Reshaping a minibinder against a Sel1 repeat protein

The surface this binder covers has two parts: a greasy helix near the start of the target chain, and a patch of aromatic side chains and prolines with charged residues around its rim. The target is a Sel1 repeat family protein from Betaproteobacteria, and the 91-residue minibinder meets it with two helices.

The target sequence: MKPRTVFLALAVFASSVVQAAPDDTSCTPEAVAALDARASQGDFRAQFWRGTQLKMGECGAKDIERANSLFRQSAAQAFPPAVHVLGVILRRDGKDGEAIKYFEQSAQLGYQAGFADLGFTYGL

The starting binder: MSKEEEKEEIREAIEILEKIKKDLFKAFGEYAAEYFKQKKEDDENWEKLSEEEKKKAEERERIFTKDENSYIYIVWALEQAIKNLEELLKQ

Co-folded model of the target and the binder:
């Protein structure tokens, strides 16, 4: 079985168990418009998911500048996944020193898996 | 149900959530390792890739980014659930 398939099965199961269903991120016009409206109104979860859609051009055209702005707005509200994603973006840009600061910040805010990404980044 | 029986069920729930988190970490780690191995090969051979191969590489990156952000979100939610259960044990 491919690793992504195992990951997807576990992710769906875990999401059900903790009732952490993500916001409706489907690509119907209504779902996209609703998510976008909530993100524009300051909903930090909607900002996280809409930022994800825009970063990779899911459900429409890619918009990296707006995606990063939404991630920063979500992170400014101390949403630890958004803080962590900013670290991931910096790491992918080769800015490992800056990325580490964000991974440490997300861990301090309650996302302890941020320390695991520190190890992963340095090849531990 | 006594208070001690309730606390024992809470401890068992925490153990289940910790195992889900551990299994999810392992599954994502194996997936990420596969993804980054392919990405390294694509990056080293980029000028030799056909347009179709470049398009597939870009699609893999798009999918992985969404999966990675989903993983980050779900692990955070698991950690919050565990933390909440741990607080109940202190009462």
């Amino acid at each position: 079985m491919k690793p992504r398939t195992v990951f997807l099965a576990l992710a769906v199961f875990a999401s059900s168990v903790v009732q952490a269903a993500p916001d409706d991120t489907s690509c119907t016009p209504e779902a996209v418009a609703a998510l976008d409206a909530r993100a524009s109104q300051g909903d930090f979860r909607a900002q996280f998911w809409r930022g994800t859609q825009l970063k990779m051009g899911e459900c429409g055209a890619k918009d990296i500048e707006r995606a990063n702005s939404l991630f920063r707005q979500s992170a400014a509200q101390a949403f630890p996944p958004a803080v962590h994603v900013l670290g991931v973006i910096l790491r992918r840009d080769g800015k490992d020193g800056e990325a580490i600061k964000y991974f440490e910040q997300s861990a301090q805010l309650g996302y302890q898996a941020g320390f695991a990404d520190l190890g992963f980044t340095y090849g531990l | 149900m006594s208070k001690e029986e309730e606390k024992e069920e809470i401890r068992e729930a925490i153990e289940i959530l910790e195992k889900i988190k551990k299994d999810l970490f392992k599954a994502f780690g194996e997936y990420a390792a596969e993804y980054f191995k392919q990405k390294k090969e694509d990056d080293e051979n980029w000028e030799k890739l056909s347009e179709e191969e470049k398009k597939k590489a870009e699609e893999r990156e798009r999918i992985f980014t969404k999966d990675e952000n989903s993983y980050i979100y779900i692990v955070w939610a698991l950690e919050q659930a565990i933390k909440n259960l741990e607080e109940l044990l202190k009462q």

Every structure and binding change here is a computed prediction, not an experimental observation. Each mutant alters the working design, meaning the best binder so far, and its mutations carry forward only if it improves on that design.

Is F25K+T65I worth pursuing? Yes, it is predicted to bind better and becomes the working design. On the first helix, Phe25 lay against the target's Ala116, whereas lysine meets Ala113 and forms a salt bridge with Asp117. On the second, Ile65 keeps threonine's contacts with target Lys55 and Met56. Either the charge pair or the greasier side chain could be helping.

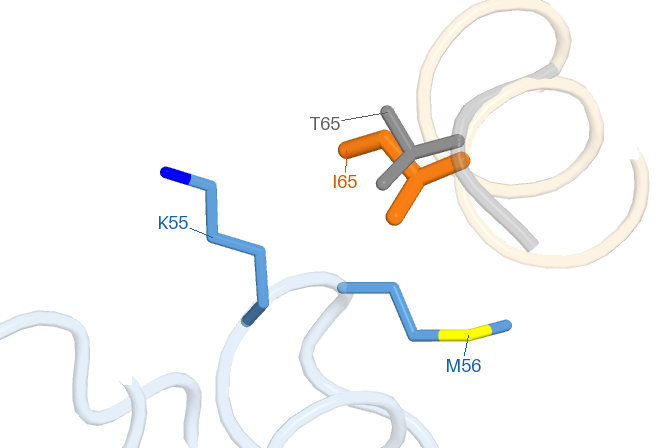
T65I beside target Lys55 and Met56, with the old side chain gray, the new one orange and target residues blue. Dashes in these pictures mark polar contacts in a single prediction; a bond that most other predictions lack is treated as absent in the text.

Could L17Y+Y73N+A81Y strengthen binding? No, predicted binding falls sharply, and no reliable pose emerges. Tyr73 had hydrogen-bonded to the target's Arg45 and nestled against Phe48, Trp49 and Phe79. Small, polar asparagine probably suits those rings poorly, though the two new tyrosines, at sites that only grazed the target, may also interfere.

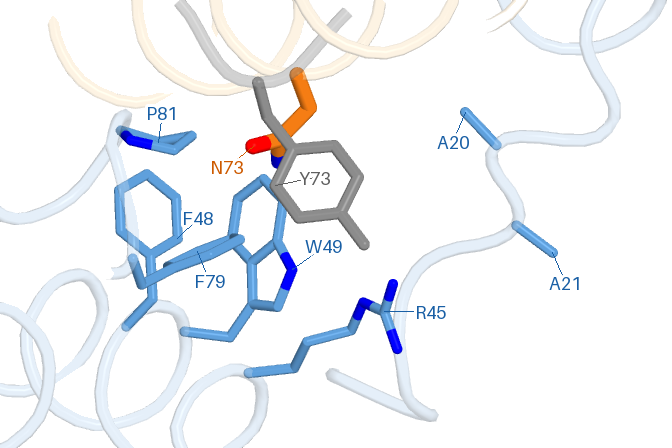
Y73N laid onto the earlier pose, near target Arg45, Phe48, Trp49 and Phe79.

How does E9L+A77E alter the interaction? It enhances it in the model, and both mutations are kept. Ala77 hardly reached the target, but glutamate rests on its Ala20 and pairs with Arg45. That salt bridge is the likelier cause, since binder position 9 makes no lasting contact before or after.

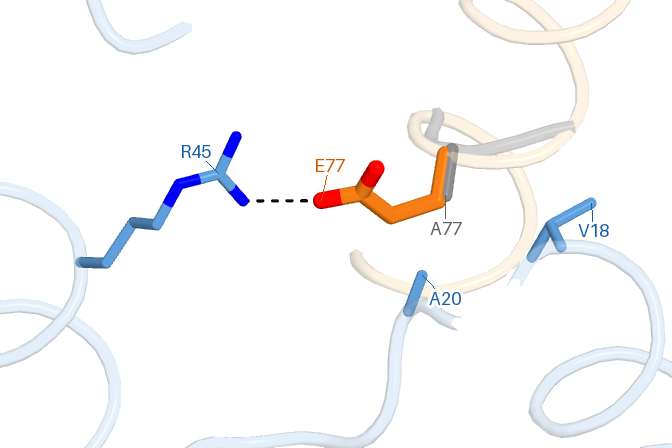
A77E with target Val18, Ala20 and Arg45.

Is binding lost with N69F+W76I+E77T? Yes, predicted binding declines steeply. Phe69 gains hydrophobic contacts but gives up a hydrogen bond to target Thr52. Ile76 cannot reach target Arg45 and Phe79 as tryptophan did, and Thr77 drops the Arg45 salt bridge. Together, these losses plausibly outweigh the gain.

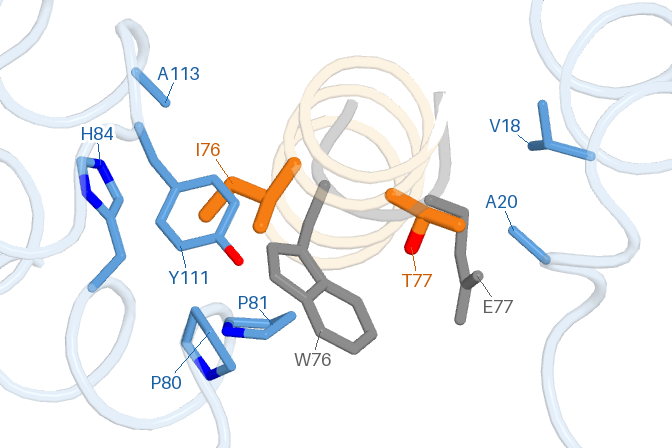
W76I+E77T near target Val18, Pro80, Pro81 and Tyr111.

Would switching to I72Q+Y73F+E77Y improve the binder? No, it is a large predicted setback. Gln72 loses isoleucine's contact with target Pro81. The new rings at 73 and 77 touch target Arg45, but its hydrogen bond and salt bridge are gone, suggesting that this arginine is covered without compensation for its charge.

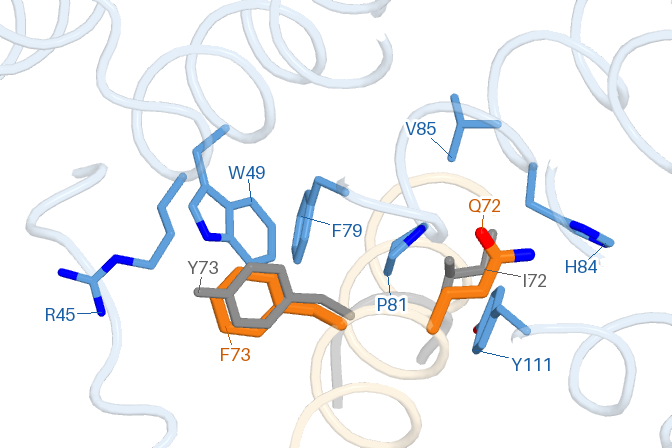
I72Q+Y73F among target Arg45, Trp49, His84 and Tyr111.

Does E68L+Y73R represent an improvement? No, it is a severe predicted regression, with no dependable pose. Leucine cannot reproduce Glu68's salt bridge to target Arg92 or its hydrogen bond to Tyr122. Arginine at 73 would also bring positive charge near the target's Arg45, a possible repulsion.

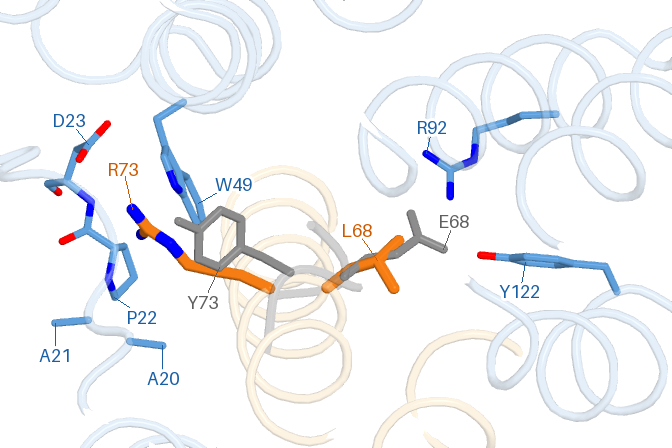
E68L+Y73R laid onto the earlier pose, near target Trp49, Arg92 and Tyr122.

Is D67V+Y73W worth taking further? No, it is expected to bind far worse. Val67 loses aspartate's salt bridge to target Arg4 and its contact with Phe7. Trp73 still meets the aromatic patch, but the binder shifts and its Ile20 leaves the target's greasy helix. The lost anchor or the larger ring could be responsible.

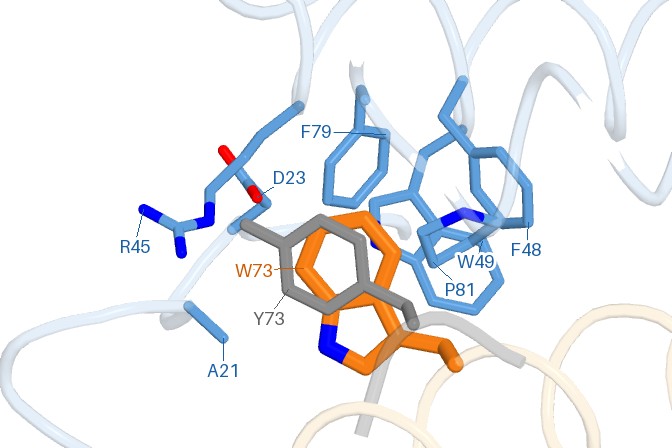
Y73W beside target Ala21, Phe48, Trp49 and Phe79.

Could K25H+E34M boost binding? No, predicted binding stays about level. His25 only brushes target Asp117, which lysine lay against, and Met34 touches target Pro3 as glutamate did. Both first-helix sites appear fairly tolerant.

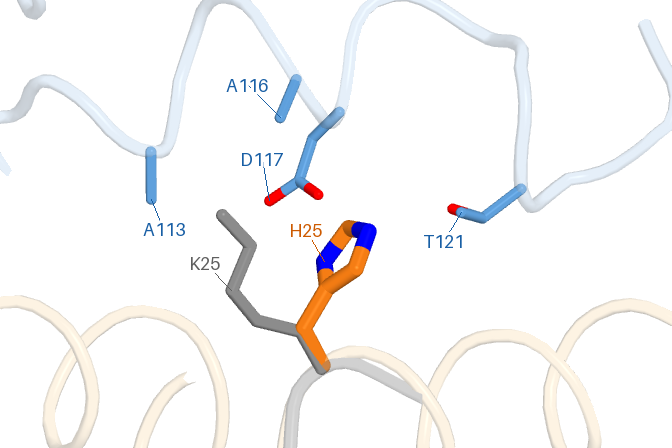
K25H near target Ala116 and Asp117.

What does I20V+A32V+E34Q do to the interaction? It leaves it essentially unaltered in the model. The shorter Val20 keeps target Phe13 and Ala14 but loses Val17, while Val32 picks up target Tyr122 and Gln34 stays on Pro3. A small loss and a small gain may cancel.

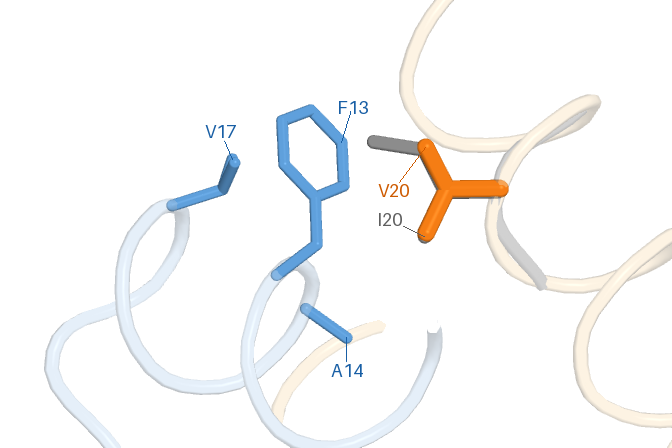
I20V with target Phe13, Ala14 and Val17.

Does N69L+Y71K+A81W cost binding? Yes, predicted binding drops a long way. Leu69 forfeits the hydrogen bond to target Thr52, and Lys71 abandons the target's Phe7, against which tyrosine rested. Trp81 adds contacts with target Val12 and Ser16, but apparently cannot make up for the missing ring and bond.

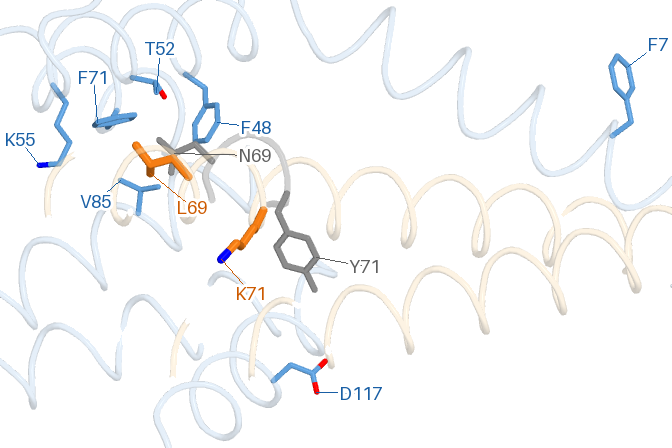
N69L+Y71K near target Phe7, Thr52 and Val85.

Would F28L+E68D make a better working design? No, the predicted setback is large. Leu28 still touches target Phe7, though without an aromatic ring. Asp68 keeps the negative charge but loses the links to target Arg92 and Tyr122, probably because it is one carbon shorter. Even conservative mutations can be costly together.

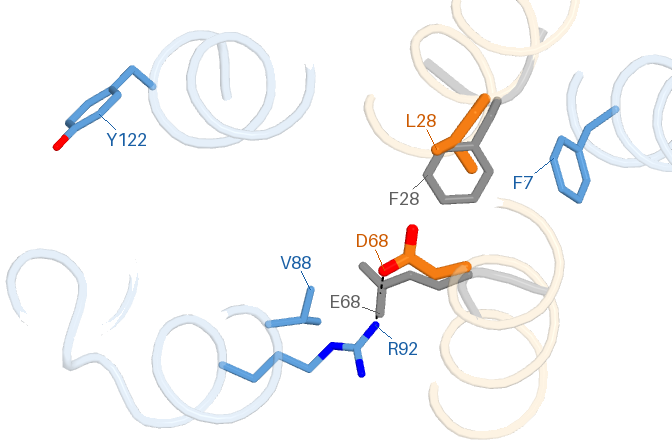
F28L+E68D with target Phe7, Val88, Arg92 and Tyr122.

Is L17W+N69W+E79L an improvement? No, modelled binding regresses. Trp69 spreads across target Met56, Phe71, Val85 and Ile89 but lacks the Thr52 hydrogen bond, and Leu79 cannot bond to the backbone of target Ala113 as glutamate did. Trp17 remains peripheral. Added bulk seems not to repay the lost polar contacts.

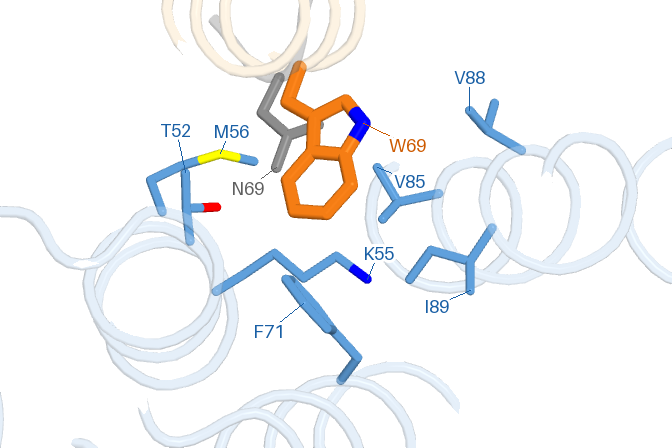
N69W among target Thr52, Met56, Phe71, Val85 and Ile89.

Is N69Y+S70E+E79Q worth pursuing? Yes, it is predicted to bind better, and all three mutations carry forward. Tyr69 keeps contact with target Phe48 and Thr52 and adds Lys55, Phe71 and Val85. Glu70 settles against target Trp49, and Gln79 hydrogen-bonds to the target backbone at Gly110 and Gln112 instead of Ala113. The Thr52 hydrogen bond disappears here too, so it seems dispensable, but no single mutation can claim the gain.

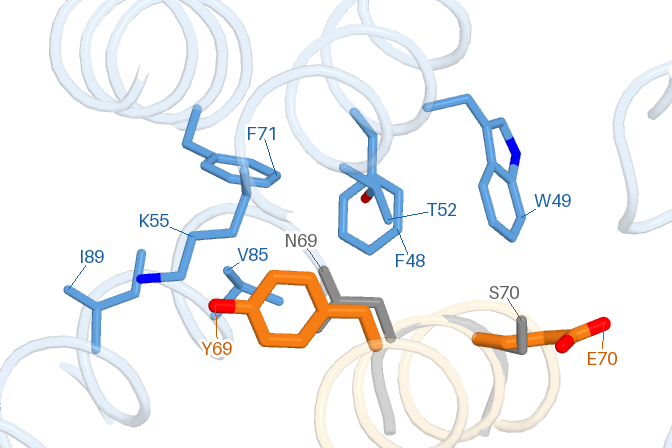
N69Y+S70E beside target Phe48, Trp49, Thr52, Phe71 and Val85.

Could A27I+Y73V tighten binding? No, it is expected to stay roughly level. Ile27 keeps alanine's contacts with target Val6 and Phe7. Val73 loses the hydrogen bond to target Arg45 but holds Phe48 and Trp49 and reaches Pro81. In this setting a smaller hydrophobic residue may suffice, unless Ile27 is masking a loss.

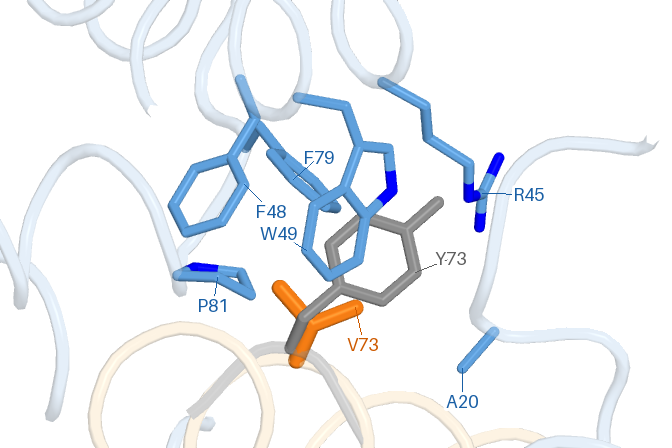
Y73V near target Arg45, Phe48, Trp49 and Pro81.

How does I72Y+V75D+Q79T change the interaction? The modelled interaction is greatly diminished. Tyr72 trades target Pro81 for Val88, Asp75 puts a charge against target Tyr111 where valine sat, and Thr79 loses glutamine's backbone hydrogen bonds. Shielding a charge from water while removing those bonds is a plausible cause.

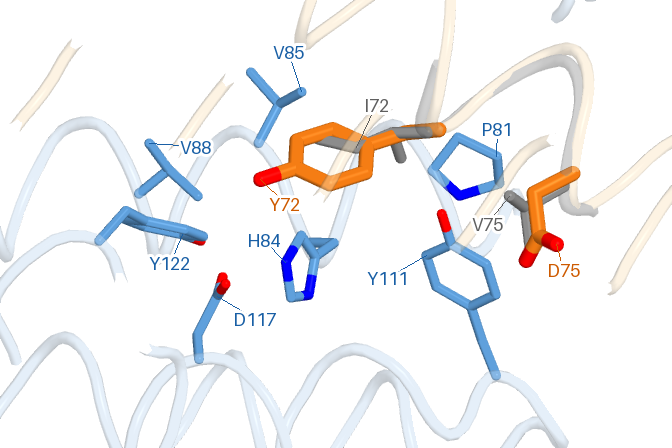
I72Y+V75D among target His84, Val85, Val88 and Tyr111.

Is binding lost with Y31E+F36Y? No, it is predicted to be about preserved. Glu31 gives up tyrosine's contacts with target Pro3, Arg4 and Phe7, while Tyr36 gains a hydrogen bond to target Arg92 and touches Phe120. One site may compensate for the other.

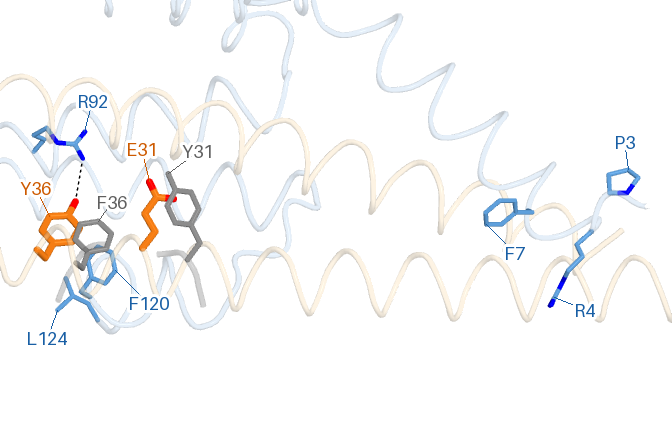
Y31E+F36Y with target Pro3, Arg4, Phe7, Arg92 and Phe120.

Would moving to G29D+W76N improve the binder? No, it is a predicted setback. Asp29 gains a hydrogen bond to the backbone of target Ala116, but Asn76 loses tryptophan's reach to target Phe79 and Gly110. As with isoleucine earlier, a smaller residue seems to cover this proline-rich surface less well.

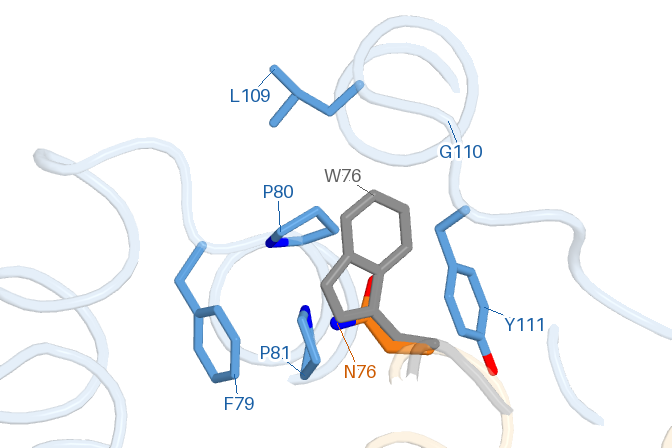
W76N near target Phe79, Pro80, Pro81 and Tyr111.

Does R62K+E68W improve binding? No, the computed regression is large. Lys62 touches target Met56 but loses arginine's salt bridge to Glu58, and Trp68 lies against target Val88 and Leu118. Glu68 only skims the target in this working design, so a broken salt bridge there is no explanation. The bulky ring may instead disturb neighboring Tyr69, which loses target Phe48.

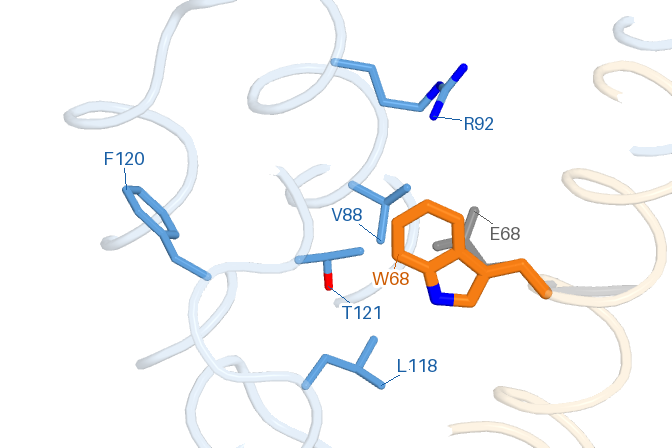
E68W beside target Val88, Arg92 and Leu118.

The best design overall carries E9L+F25K+T65I+N69Y+S70E+A77E+E79Q. It is predicted to bind far better than the starting binder, and its interface is modelled with confidence.

Its sequence: MSKEEEKELIREAIEILEKIKKDLKKAFGEYAAEYFKQKKEDDENWEKLSEEEKKKAEERERIFIKDEYEYIYIVWELQQAIKNLEELLKQ

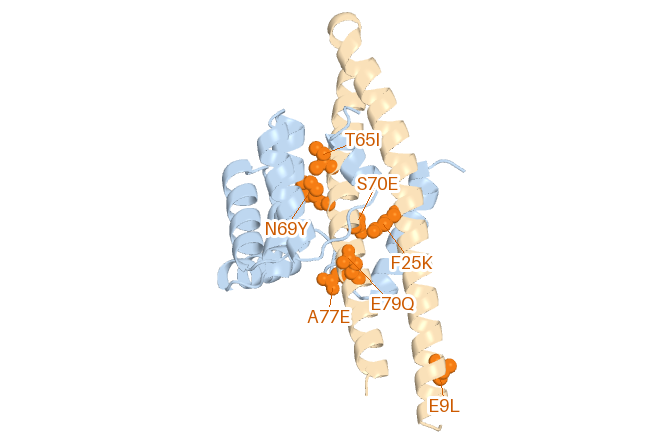
The final complex, with the target pale blue, the binder pale orange and side chains that differ from the start as orange spheres.

The predictions favor a hydrophobic center on the binder's second helix: Tyr69, Ile72, Tyr73, Val75 and a broad Trp76 against the target's rings and prolines. Binder Ile20, Leu24, Phe28 and Tyr71 cover the greasy target helix. Around these, the predictions favor matched polar partners: binder Glu77 for target Arg45, Asp67 for target Arg4, Arg62 for target Glu58, and Gln79 for the target's loop backbone. Glutamate at 68 is also worth keeping, since every mutant replacing it fares far worse, although the final contacts do not show why.

Because the mutations come in groups, the warnings are inferences. The predictions discourage shrinking Trp76, putting charged or small polar residues at binder positions 71, 72, 73 or 75, and trading the rim's salt bridges for bulk. They leave the most freedom along the first helix, at positions such as 27, 32 and 34.